Side-chain choices in a nanobody against a lipocalin-family protein

The target is a lipocalin/cytosolic fatty-acid binding domain-containing protein from Obtectomera, or possibly one domain of it: MAYLGKQYKYVRSENFEEFVNSCGLSEEQAKGYINFKPCQKLMKDGDRYVYTTTSDQWNRELVFKSGVEFDERIGDFDSKTVITVDGNVMTQVQKFDDGKVITFKREFNGNDLVVTITNSSWDGVAKRFYKV

The starting binder is a nanobody: QVQLVESGGGLVQTGDSLRLSCAASGRTSKILVMGWFRQAPGKERELVAAIEVRSNTRYYADFAKGRFTISRDNAKNMLYLRMSSLKPEDTAVYYCAASSKDPPDFLGFKFDYWGQGTQVTVSS

Co-folded model of the target and the binder:
């Protein structure tokens, strides 16, 4: 897969502040998420993937198997998360105890990455755009 | 209520590898994140690596990426830092740390338990 190993840098967002505000976060947490603009990279390691996000402070590495559920902590909330890699599309589904479902659909198109974000308790759609 | 004890520091040469260990005891079921920090003389304490207990999501500072590996042994309540390709600039006191608070991914971790530190000295 040609996109594996490439580092995608943040460009811009659409409706992301509205998405974050739909999540029931504290004001401090919401501000943090709105201003968070990490680079993204996906690598394959055997039958597993390594998803890396890079900010000024950290290189975060998440190791997962496509289609295999794992526990994920997002702020004060626990999620049952499944990440599926199918061709050039990486879909992350987070299911929370209150029935909320948040989905990140990452489409790797050459040097461009588009992330489409939905929340089951919000009727909008957010997008974040990245490029190599 | 959580005690952290580091071991494995010492004097090594440039290019060597070293594994640091941290034993956690007490009310460890509340720990959400564990990590390693380091502090060289006259410098601020800085993150080396961290790991989320439930997901095993790992975090690395730029200088550690590719050279250091953080890992846990859940059954033994042990945290490890494997350091390879050591350089003189890696000389520091290394601290084990733990957080029992809900850390925001984007705002950084706040660590509320600290070990005593272990000295790592890398000679040229």
């Amino acid at each position: 897969m040609a996109y594996l190993g490439k580092q995608y840098k943040y460009v811009r967002s659409e409706n992301f502040e509205e998405f974050v505000n739909s999540c029931g976060l504290s004001e401090e947490q919401a501000k943090g998420y709105i201003n968070f603009k990490p680079c993204q990279k996906l690598m394959k390691d055997g039958d597993r993937y390594v998803y890396t996000t890079t900010s000024d402070q950290w290189n975060r590495e998440l190791v997962f198997k496509s289609g295999v559920e794992f526990d994920e902590r997002i702020g004060d909330f626990d999620s049952k998360t499944v990440i599926t890699v199918d061709g050039n599309v990486m879909t992350q589904v987070q299911k929370f105890d209150d029935g909320k479902v948040i989905t990140f659909k990452r489409e790797f198109n050459g040097n461009d990455l588009v992330v489409t974000i939905t929340n089951s308790s919000w009727d909008g759609v957010a997008k974040r755009f990245y490029k190599v | 209520q959580v005690q952290l004890v580091e071991s494995g520091g010492g004097l090594v040469q440039t290019g060597d590898s070293l594994r640091l260990s941290c034993a956690a005891s007490g009310r460890t079921s509340k720990i959400l994140v564990m990590g390693w920090f380091r502090q060289a003389p006259g410098k601020e304490r800085e993150l080396v690596a961290a790991i989320e207990v439930r997901s095993n999501t790992r975090y690395y500072a730029d200088f550690a990426k590719g050279r250091f590996t953080i890992s846990r042994d859940n059954a033994k309540n042990m945290l490890y830092l494997r350091m390879s390709s050591l350089k003189p600039e890696d000389t520091a006191v290394y601290y084990c740390a733990a957080s029992s608070k809900d850390p925001p991914d984007f705002l950084g971790f706040k660590f509320d338990y600290w070990g005593q530190g272990t000295q790592v000295t890398v000679s040229s």

The site spans a target helix (E28 to Y33), the loop residue F36, and strands around W58 to V63 and F70 to D78. The binder's CDR2 and adjoining framework pair backbone to backbone with target N59 and E61, while CDR3 reaches the helix. Numbering is sequential along each chain, with no antibody scheme. Every structure and outcome here comes from computation rather than measurement. Each mutant is made from, and compared with, the best design so far.

The D105Y mutant is a better predicted binder, and the substitution is kept. In CDR3, the aspartate only grazes target W58, whereas tyrosine lies against target F36, R60 and I74. Its large ring probably covers nonpolar surface that a short, charged side chain cannot use.

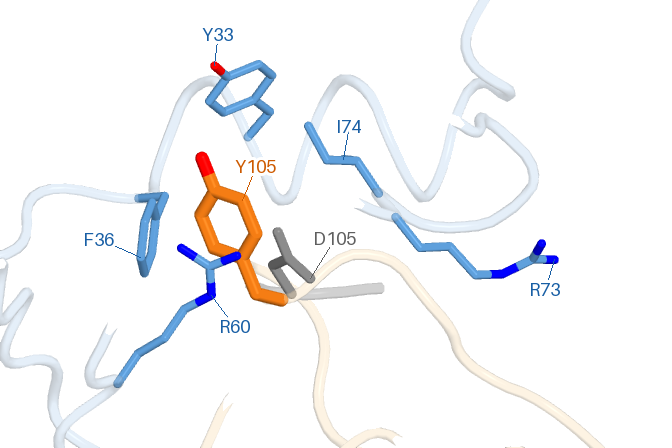
D105Y with target Y33, F36, R60, R73 and I74; close-ups show the old side chain gray, the new one orange and target residues blue. Each close-up shows one of several predicted models, with close polar atoms joined by dashes; some don't hold up in repeat predictions, and the text doesn't count them.

N56P, in CDR2, is predicted to stabilize the complex and is carried forward. Asparagine has no lasting partner, but proline rests against target L62 and F70 and forms a backbone hydrogen bond with target V63. The ring suits this hydrophobic patch and may also steady the loop.

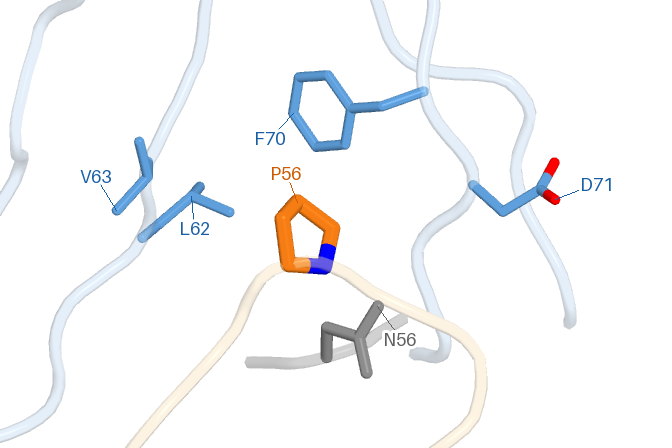
N56P beside target L62, V63, F70 and D71.

With D102S in CDR3, computed binding goes up, so serine stays. It still touches target R73 but gives up the aspartate's salt bridge, while binder K65 is no longer near the like-charged target K41. Relief of repulsion may outweigh the lost bridge, especially as the aspartate lies near target D76 in the starting design.

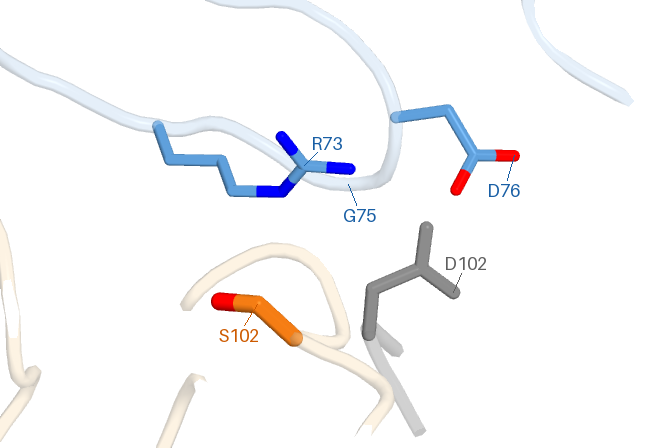
D102S with target R73, G75 and D76.

R54K and T57A in CDR2, with L107R in CDR3, leave computed binding about the same and are not adopted. Binder R107 forms a salt bridge with target E28, as does binder E52 with target R60. However, binder K54 sits near the positive target R73, and binder P56 loses its backbone bond. Gains and losses may cancel.

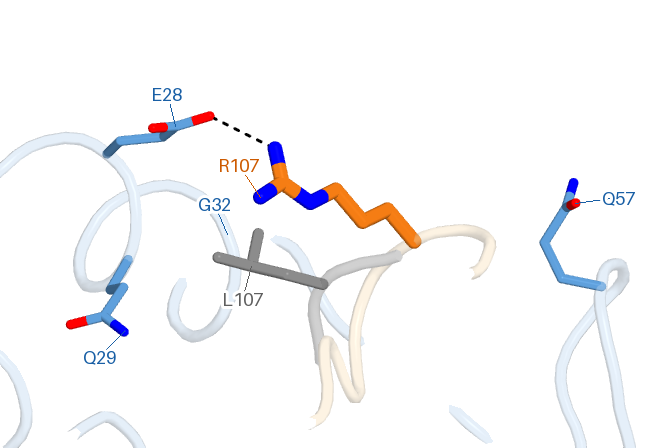
L107R with target E28, Q29, G32 and Q57.

The CDR2 substitutions S55T, T57A and R58I give a better predicted binder, which becomes the best design so far. Where serine only brushes the target, threonine meets target E72 and hydrogen-bonds to the backbone of target R73. Binder A57 still touches target R60, and binder I58 preserves the backbone bond to target E61. A salt bridge also appears between binder E52 and target R60. The closer fit of threonine may help, but no substitution can be credited alone.

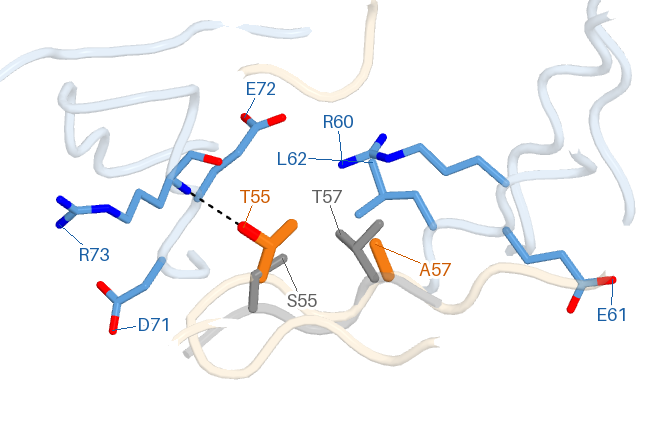
S55T and T57A among target R60, E61, L62, D71, E72 and R73.

V53L makes no appreciable difference to predicted binding, and valine remains. Neither side chain at this CDR2 position steadily touches the target, so the extra bulk apparently adds nothing. Binder R54 loses its salt bridge to target D78 without evident cost.

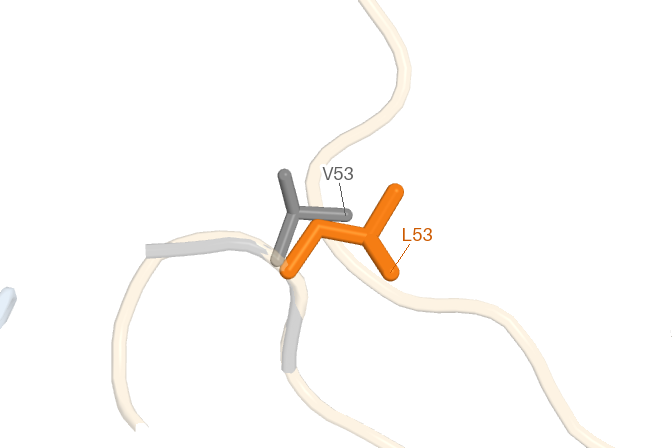
V53L, with no target residue near enough to draw.

Computed binding also holds level with S99D in CDR3, which is set aside. Neither residue engages the target. Elsewhere, binder S102 gains a hydrogen bond to target R73, and binder Y60 loses contact with target E61.

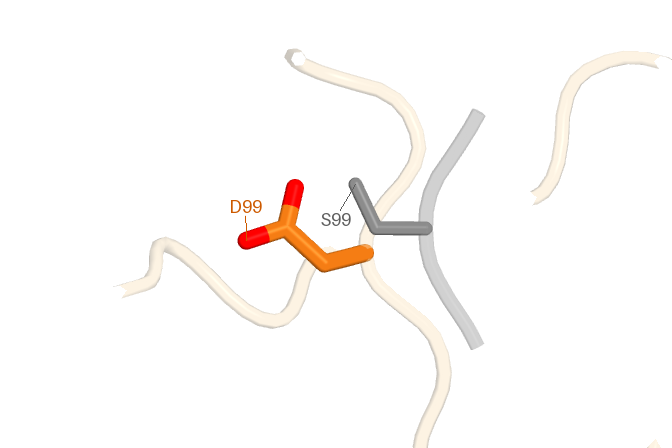
S99D, with no target residue in drawing range.

The K101Q mutant is about as good a predicted binder as its parent and is not retained. Both lysine and glutamine lack a steady target partner, suggesting that this CDR3 charge matters little.

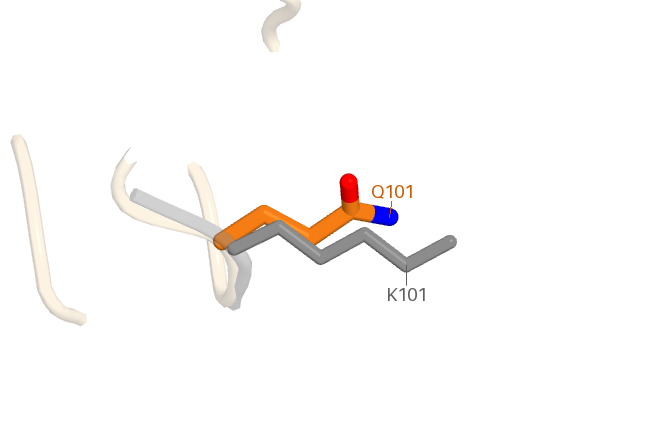
K101Q, with no target residue close enough to show.

P104G is predicted to leave the complex about as stable, and proline stays. Glycine gives up this CDR3 position's contacts with target Q29 and G75, but binder P103 now meets target G75, and binder F106 trades some helix contact for target I74. The loop seems able to compensate.

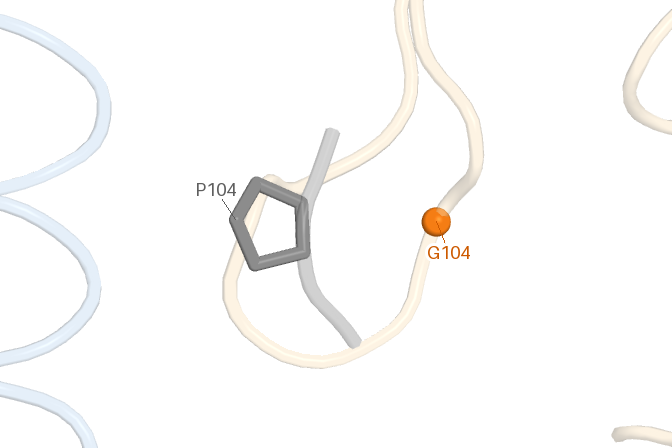
P104G, with the old binder laid onto the new pose and no target residue near enough to draw.

Together, K101Q, F106L and K110D in CDR3 raise computed binding, and all are carried forward. Phenylalanine touches target Q29, G32, Y33 and F36, while leucine touches only Y33. Binder Y105 and F109 now reach target W58, and binder R54 gains a backbone bond with target E72. The smaller side chain may let its neighbours settle differently. Binder positions 101 and 110 have no steady contacts before or after, and K101Q alone is neutral, but the contributions here cannot be separated.

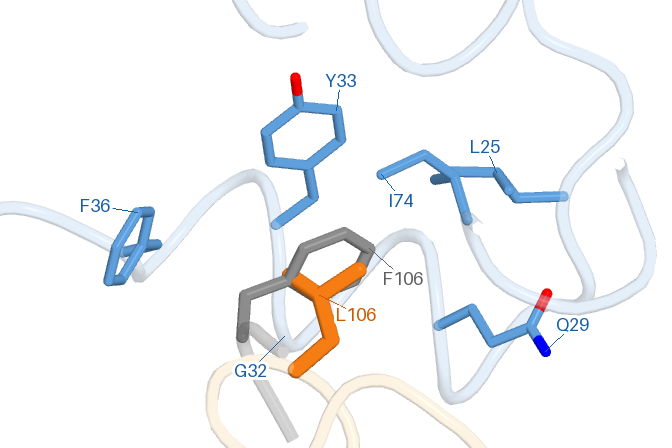
F106L among target L25, Q29, G32, Y33, F36 and I74.

Combining Y59F, Y105L and L107Y produces a poorer predicted binder, which is discarded. In CDR2, phenylalanine still lies against target W58 and R60 but lacks tyrosine's hydrogen bond to R60. Binder L105 touches target Q29 in place of F36, W58 and R60, and binder Y107 loses the leucine's hold on target E28 and Q29. Any of these losses could contribute.

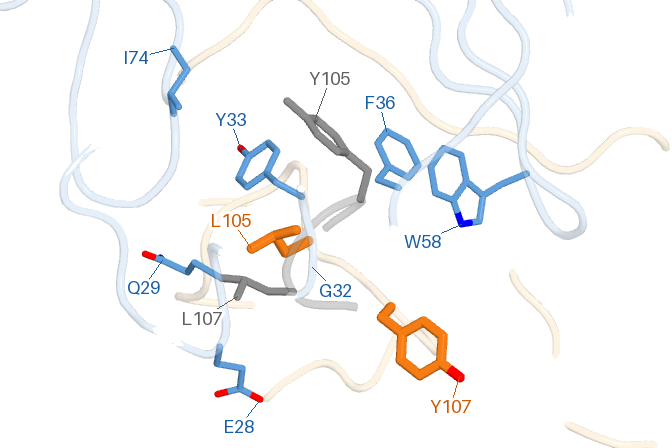
Y105L and L107Y with target E28, Q29, G32, Y33, F36, W58 and I74.

L32I, A57N and F109H, one in each CDR, are predicted to destabilize the complex greatly and are rejected. Binder I32 leans more fully on target R73 and binder N57 still meets target R60, but histidine loses the phenylalanine's contact with target W58. Target R60 also loses its bonds to binder E52 and Y59, and binder P56 its backbone bond. Asparagine may disturb this polar network, or histidine may be too polar for the tryptophan surface.

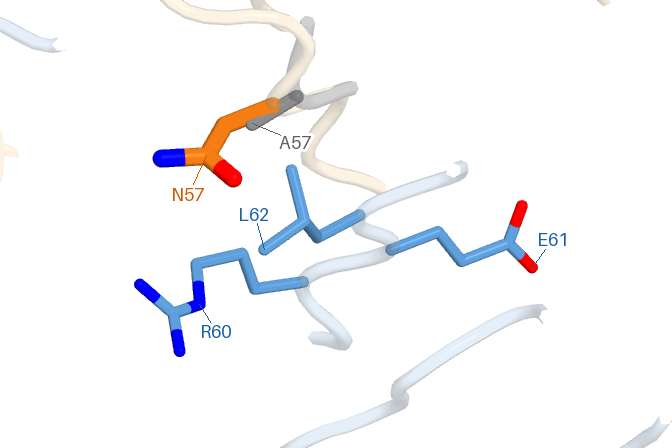
A57N beside target R60, E61 and L62.

With Y59H alone, computed binding goes down, so tyrosine stays. Histidine still touches target R60 but loses both the hydrogen bond to it and the contact with target W58. The smaller ring probably cannot span what tyrosine and its hydroxyl do.

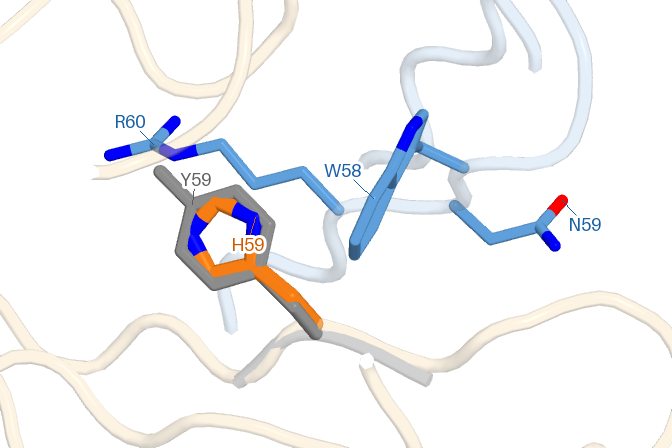
Y59H beside target W58, N59 and R60.

The CDR2 mutant carrying R54S, T55H and Y59G is a much poorer predicted binder and is dropped. The old residues engage target W58, R60, E72, R73 and D78. The mutant cannot be placed reliably on the target, so its contacts offer no explanation, though disturbing so much of CDR2 plausibly removes an anchor.

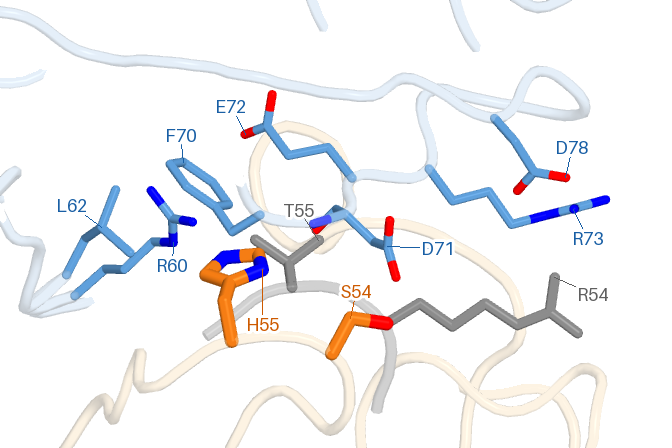
T55H and R54S with target R60, L62, F70, D71, E72, R73 and D78.

With P56T, S102L and Y105L, computed binding falls sharply, and none is kept. The binder shifts on the target. Threonine loses proline's contacts with target L62, V63 and F70, and binder L102 lacks serine's backbone bond to target G75. Binder L105 again leaves the tyrosine's patch, this time for target Q29 and Y33. Each substitution replaces a residue that helped individually, so the damage may be shared.

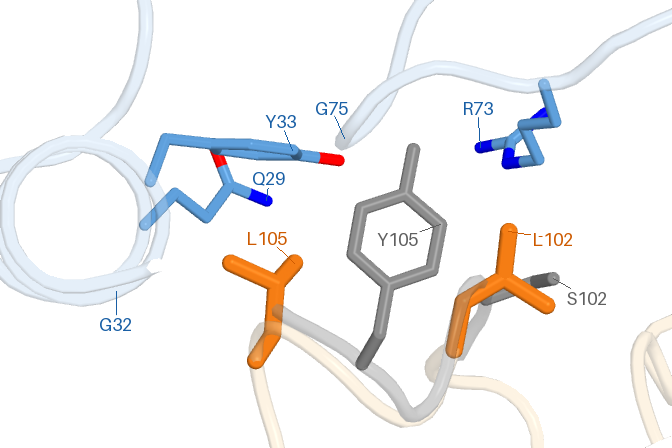
Y105L and S102L with target Q29, G32, Y33, R73 and G75, the old binder laid onto the new pose.

The best design overall carries S55T, N56P, T57A, R58I, K101Q, D102S, D105Y, F106L and K110D. It is a far better predicted binder than the start, with a confidently modelled interface: QVQLVESGGGLVQTGDSLRLSCAASGRTSKILVMGWFRQAPGKERELVAAIEVRTPAIYYADFAKGRFTISRDNAKNMLYLRMSSLKPEDTAVYYCAASSQSPPYLLGFDFDYWGQGTQVTVSS

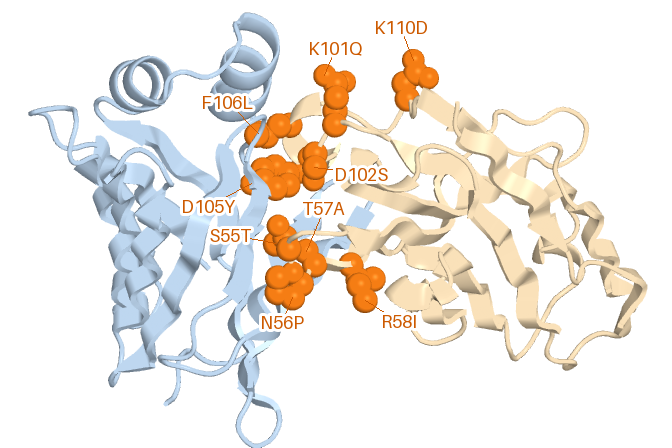
The final complex, with the target pale blue, the binder pale orange and side chains that differ from the start as orange spheres.

Against this target, the predictions favor a binder whose backbone at positions 54 to 60 pairs with the target strands. Proline at binder position 56 suits target L62 and F70, while threonine at 55, alanine at 57 and isoleucine at 58 are supported as a group. Around target W58 and R60, the favored arrangement is aromatic, with binder Y59, Y105 and probably F109, supplemented by a salt bridge from binder E52. Serine is preferred to aspartate at binder position 102, and leucines at 106 and 107 suffice against the helix.

The predictions disfavor histidine at binder position 59, and combinations that remove binder P56, Y59, Y105 or F109 or disrupt the bonds to target R60. Single substitutions at positions without target contact offer little expected gain.